# Nanobody replacements against O-acetyl-ADP-ribose deacetylase

The target is a bacterial O-acetyl-ADP-ribose deacetylase: MGLQFIKGDITEIKADVIVNAANTELKHGGGVARAILLKGGKIIQEESDKIGWVDLGDFAITSAGNLKAKKIVHIPTIDYKNSKKISYSMLESVLIKVFSWCKENKMKSIALPLLGTGVVGLEKERAKEIIKKVARDFEDLDVMVVEK

The starting nanobody, numbered sequentially rather than by an antibody scheme: QVQLVESGGGLVQAGGSLRLSCAASGRTPDIFAVGWFRQAPGKEREFVAAIRRIFDETYYADSVKGRFTISRDNAKNTVYLQMNSLKPEDTAVYYCAATTLGTGGRFLPELFDYWGQGTQVTVSS

All structures and binding effects here are computed rather than measured, and may be mistaken.

## R53N

In the R53N mutant, predicted recognition of the target is essentially intact. Arg53 in the binder's CDR2 forms a salt bridge with target Glu104, whereas asparagine hydrogen-bonds to neighboring Asn105. One polar contact apparently substitutes for the other, and the starting design remains the incumbent.

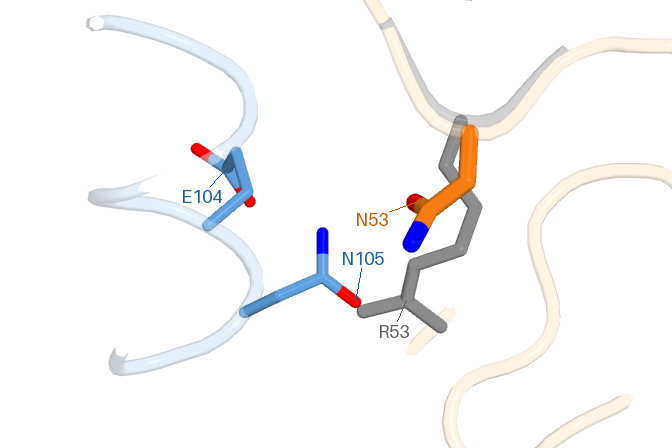
R53N beside target Glu104 and Asn105, with the old side chain gray, the new one orange and target residues blue. These views use one predicted model apiece and draw its polar contacts as dashes; the description keeps to bonds found in a majority of the models.

## L101N

With L101N, predicted affinity drops sharply. Leu101 in the binder's CDR3 rests against target Glu47, Ile51 and Thr62, and with asparagine there the complex cannot be modelled reliably. A polar amide is probably a poor partner for Ile51. Leucine stays.

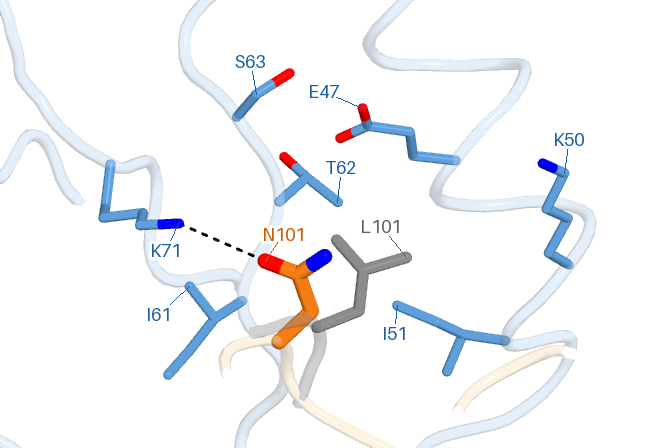
L101N with target Glu47, Ile51 and Thr62.

## I54V+R106Y

When I54V+R106Y is introduced, the complex is predicted to be tighter. In the binder's CDR2, Ile54 touches target Ser100 and Trp101, while the smaller valine settles against Phe59, Lys97 and Trp101. In CDR3, Arg106 has no stable partner, but tyrosine lies against target Trp53 and Asp55 and hydrogen-bonds to the latter.

Binder Phe55 also picks up target Ser100, and binder Leu101 reaches target Lys50. Either replacement could account for the gain, and both enter the incumbent.

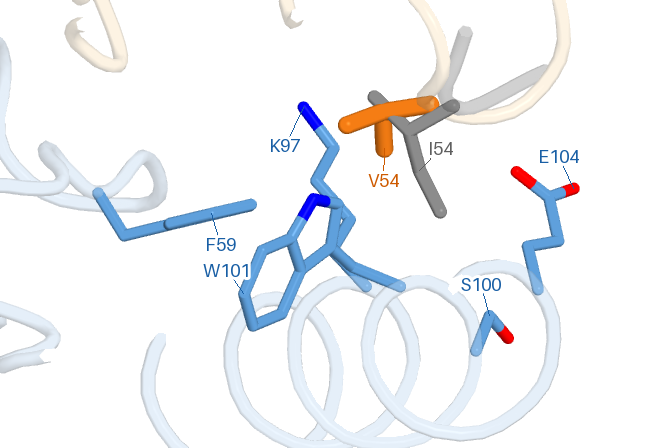
I54V with target Phe59, Lys97, Ser100 and Trp101.

## L108K

L108K is predicted to favor binding. Neither leucine nor lysine at this CDR3 position holds a persistent contact with the target, so the contacts do not explain the gain. Lys108 is carried forward.

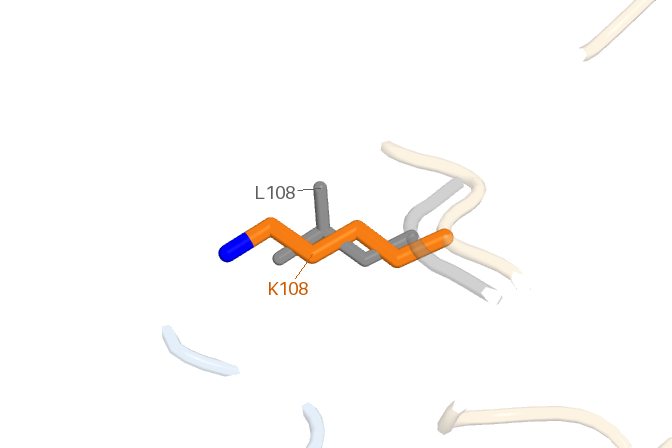
L108K, with no target residue near enough to be drawn.

## G104I+Y106T

In the G104I+Y106T mutant, predicted recognition is far poorer. The binder's Gly104, in CDR3, grazes target Ile51 and the loop residues Trp53, Val54, Asp58 and Phe59, while its Tyr106 engages target Trp53 and Asp55. The mutant has no dependable bound structure. Isoleucine may crowd the loop, or threonine may be too short to stand in for the ring. Neither is kept.

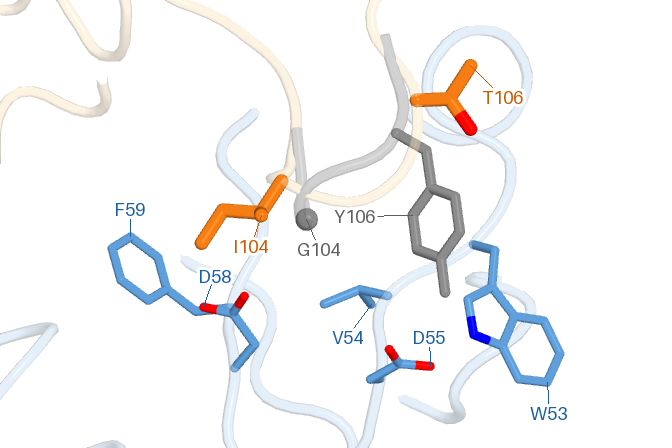
G104I+Y106T with target Trp53, Val54, Asp55, Asp58 and Phe59.

## L111V

With L111V, predicted affinity rises. Leu111 in the binder's CDR3 touches target Ile51, and valine contacts both Ile51 and Lys50. Binder Lys108 now hydrogen-bonds to the backbone of target Lys50, although binder Val54 loses touch with target Trp101. The shorter side chain may let CDR3 sit closer to this helix. Val111 joins the incumbent.

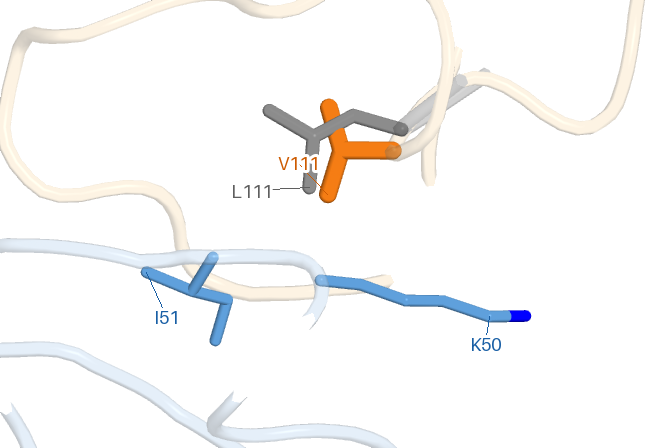
L111V with target Lys50 and Ile51.

## V54Y

When V54Y is introduced, the modelled complex is weaker. The binder's Val54 sits against target Phe59 and Lys97, but tyrosine lies farther along the helix, at Glu104 and Asn105. Binder Lys108 still touches target Lys50 but loses its hydrogen bond. The ring seems too large for valine's niche and may shift the whole nanobody. Valine is retained.

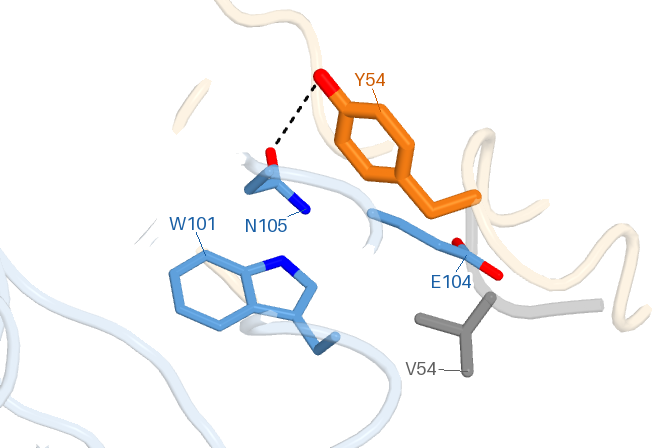
V54Y with target Trp101, Glu104 and Asn105, the old binder superimposed on the new pose.

## G104R

G104R is predicted to be strongly unfavorable for binding. Where the binder's glycine skims the target loop from Trp53 to Phe59, arginine leaves the docking uncertain. Even with target Asp58 nearby as a possible partner, there is probably no room for such a long side chain. The incumbent stands.

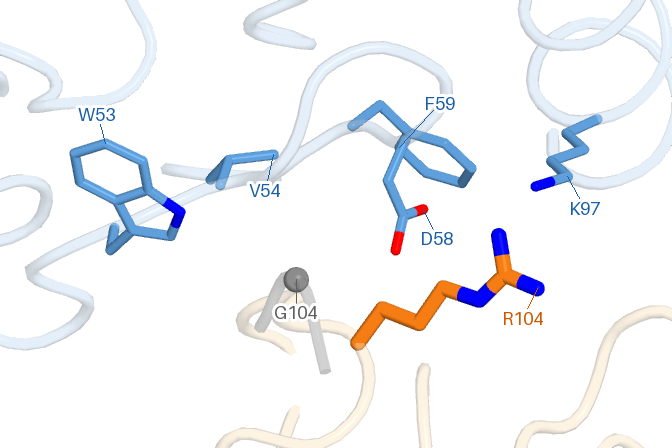
G104R with target Trp53, Val54, Asp58 and Phe59.

## G105D

In the G105D mutant, predicted recognition is much poorer. Gly105 in the binder's CDR3 only brushes target Asp58, while aspartate puts a negative charge close to target Asp55. Binder Tyr106 also loses its hold on Asp55, hydrogen bond included.

New contacts from binder Arg53 to target Glu104 and from binder Val54 to target Trp101 do not compensate. Repulsion between the carboxylates is the likely cause, and the replacement is dropped.

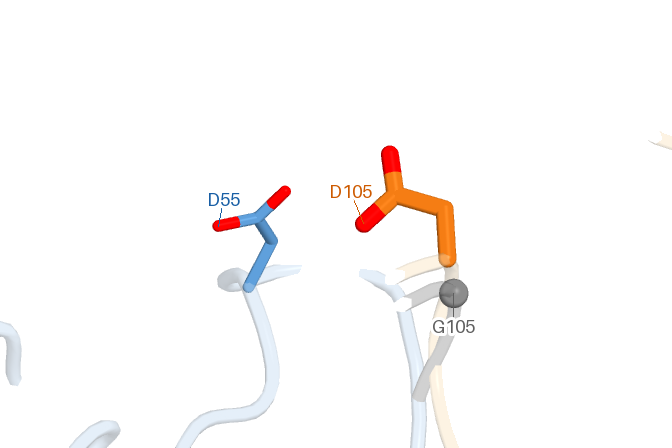
G105D beside target Asp55.

## V54W

With V54W, predicted affinity falls. At binder position 54, tryptophan keeps valine's contact with target Phe59 but exchanges Lys97 for Trp101. As with tyrosine, the hydrogen bond from binder Lys108 to target Lys50 disappears. Both large rings thus seem to disturb the fit well beyond CDR2, and valine stays.

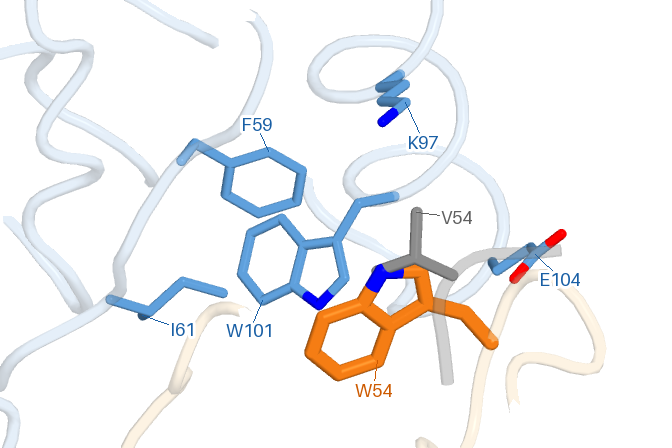
V54W with target Phe59, Lys97 and Trp101.

## G102T

When G102T is introduced, the complex is predicted to be far weaker. Gly102 in the binder's CDR3 makes a main-chain hydrogen bond with the backbone of Ile61, in a target strand. Threonine yields no trustworthy pose. It has the same backbone groups, so the trouble is probably a side chain that obstructs the approach or restricts the loop's conformation. Glycine is kept.

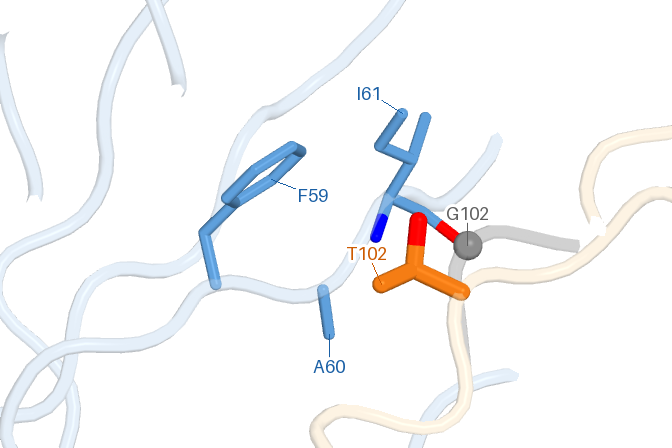
G102T with target Phe59, Ala60 and Ile61.

## R52M

R52M is computed to be highly unfavorable for binding. Arg52 in the binder's CDR2 forms a salt bridge with target Asp58, despite lying near the positive Lys97. With methionine, no convincing complex emerges. Removing the charge should relieve any repulsion, so the salt bridge appears to matter much more. Arginine stays.

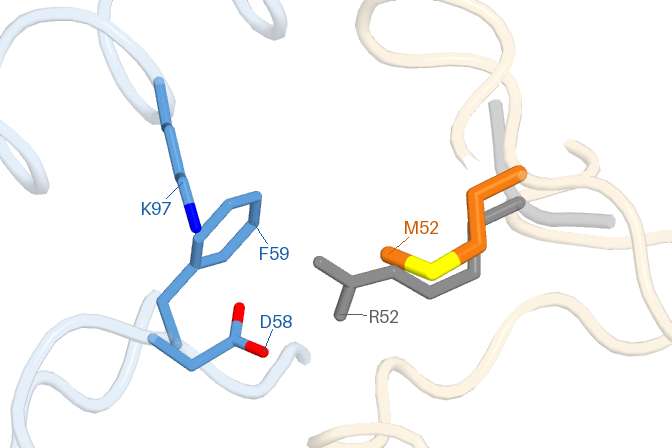
R52M with target Asp58, Phe59 and Lys97.

## F32Y

In the F32Y mutant, predicted recognition is poorer. Phe32 in the binder's CDR1 nestles against target Phe59, Ile61 and Trp101, whereas tyrosine retains only Ile61. This nonpolar patch probably accommodates the hydroxyl badly, displacing the ring from its aromatic partners. The incumbent keeps phenylalanine.

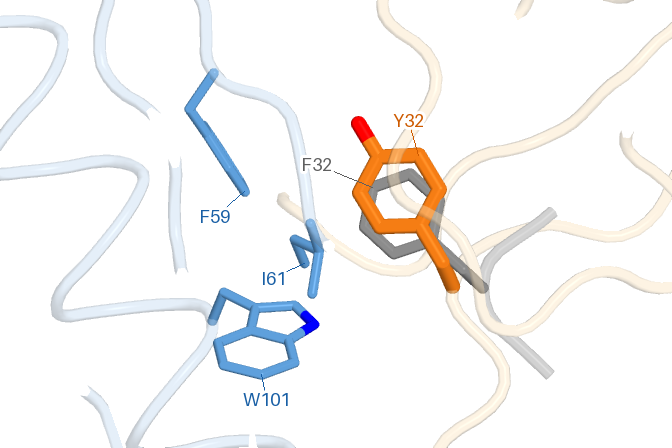
F32Y with target Phe59, Ile61 and Trp101.

## G104S+K108W

With G104S+K108W, predicted affinity goes down. In place of glycine's glancing contacts, binder Ser104 hydrogen-bonds to the backbone of target Trp53 and touches target Val54. Binder Trp108 bonds to the backbone of target Ile51, where lysine used that of Lys50. Meanwhile, the binder's own Val54 loses target Lys97.

New hydrogen bonds evidently do not guarantee a better fit. Either replacement could be responsible, and neither is carried forward.

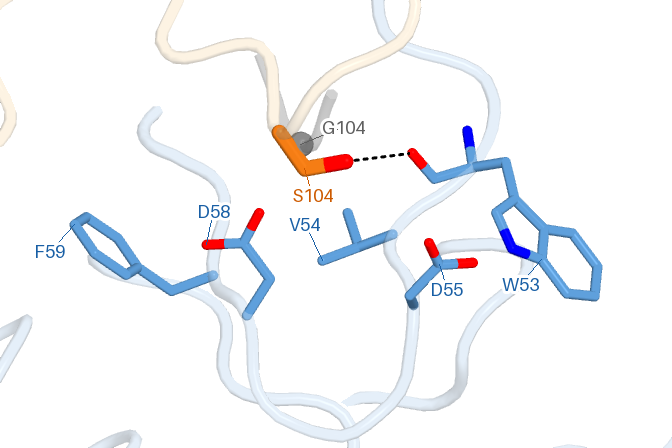
G104S with target Trp53, Val54, Asp55, Asp58 and Phe59.

## L101V

When L101V is introduced, the modelled complex is much weaker. The binder's Leu101 spans target Glu47, Lys50 and Ile51, but valine reaches only Ile51. Added contacts from binder Val54 to target Trp101 and from binder Phe55 to target Ile96 do not make up for this. Taken with L101N, the result suggests that the position needs reach as well as hydrophobicity. Leucine remains.

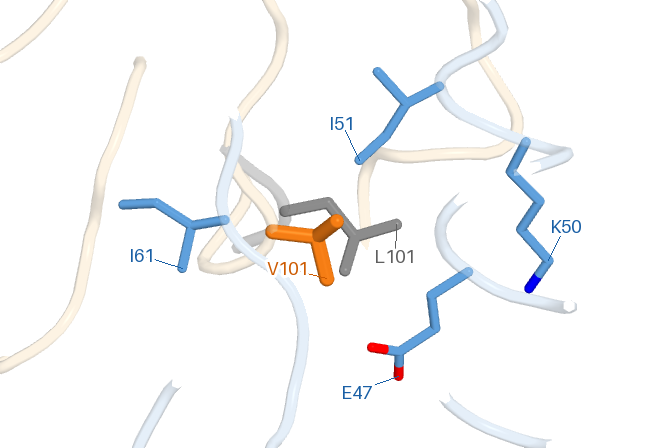
L101V with target Glu47, Lys50 and Ile51.

## G105R

G105R is predicted to favor binding. The binder's glycine offers only a faint contact with target Asp58, while arginine forms a salt bridge with target Asp55. Binder Tyr106 gives up Asp55 but stays against target Trp53.

Tyr106 suffers the same loss in G105D, so the opposite outcomes point to the charge at position 105 as the deciding factor. This mutant becomes the incumbent.

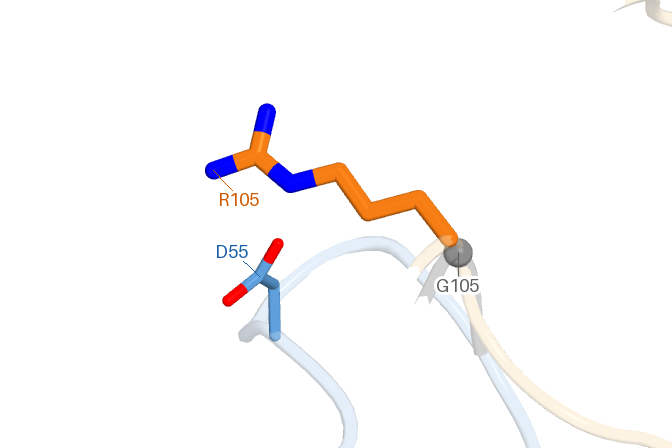
G105R beside target Asp55.

## G102V

In the G102V mutant, predicted recognition is far poorer. The binder's Gly102 pairs with the backbone of target Ile61, and valine, like threonine, leaves the bound arrangement unresolved. One is nonpolar and the other polar, so their shared beta-branched shape is the likelier problem. Glycine stays.

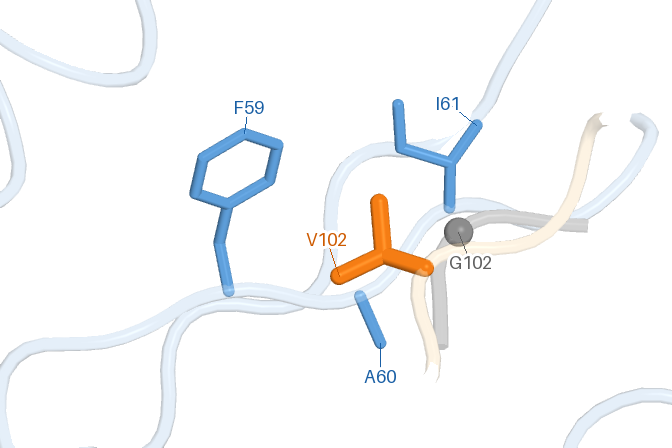
G102V with target Phe59, Ala60 and Ile61.

## The final design

The best design carries I54V+G105R+R106Y+L108K+L111V. It is predicted to bind far better than the starting nanobody, and its interface is modelled with confidence.

Its sequence is: QVQLVESGGGLVQAGGSLRLSCAASGRTPDIFAVGWFRQAPGKEREFVAAIRRVFDETYYADSVKGRFTISRDNAKNTVYLQMNSLKPEDTAVYYCAATTLGTGRYFKPEVFDYWGQGTQVTVSS

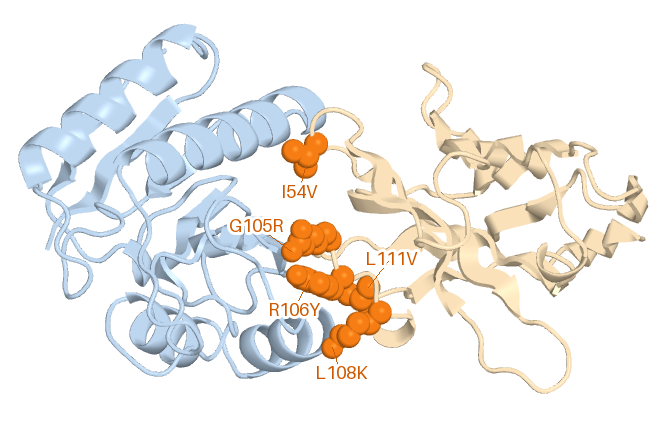
The final complex, with the target pale blue, the binder pale orange and side chains that differ from the start as orange spheres.

## What this target wants from a binder

The predictions favor closely fitted nonpolar side chains at two patches. Around target Phe59, Ile61 and Trp101, they prefer phenylalanine to tyrosine at binder position 32, and compact valine to a large ring at 54. On the helix bearing target Glu47, Lys50 and Ile51, they prefer leucine's reach at binder position 101 and the shorter valine at 111, with binder Lys108 bonding to the helix backbone.

Opposite the target's acidic loop, they favor positive charge: binder Arg52 for Asp58 and binder Arg105 for Asp55. Removing the first charge or placing aspartate at 105 is predicted to be very costly, whereas binder position 53 tolerates asparagine. In the final model, binder Tyr106 covers target Trp53, and binder Phe55 and Glu57 engage target Lys97, the latter through a salt bridge, but their individual contributions are untested.

Where CDR3 runs closest to the target, the predictions favor glycine, both at binder position 102, against the backbone of target Ile61, and at 104, beside the loop. Branched side chains at 102 and bulk at 104 are best avoided.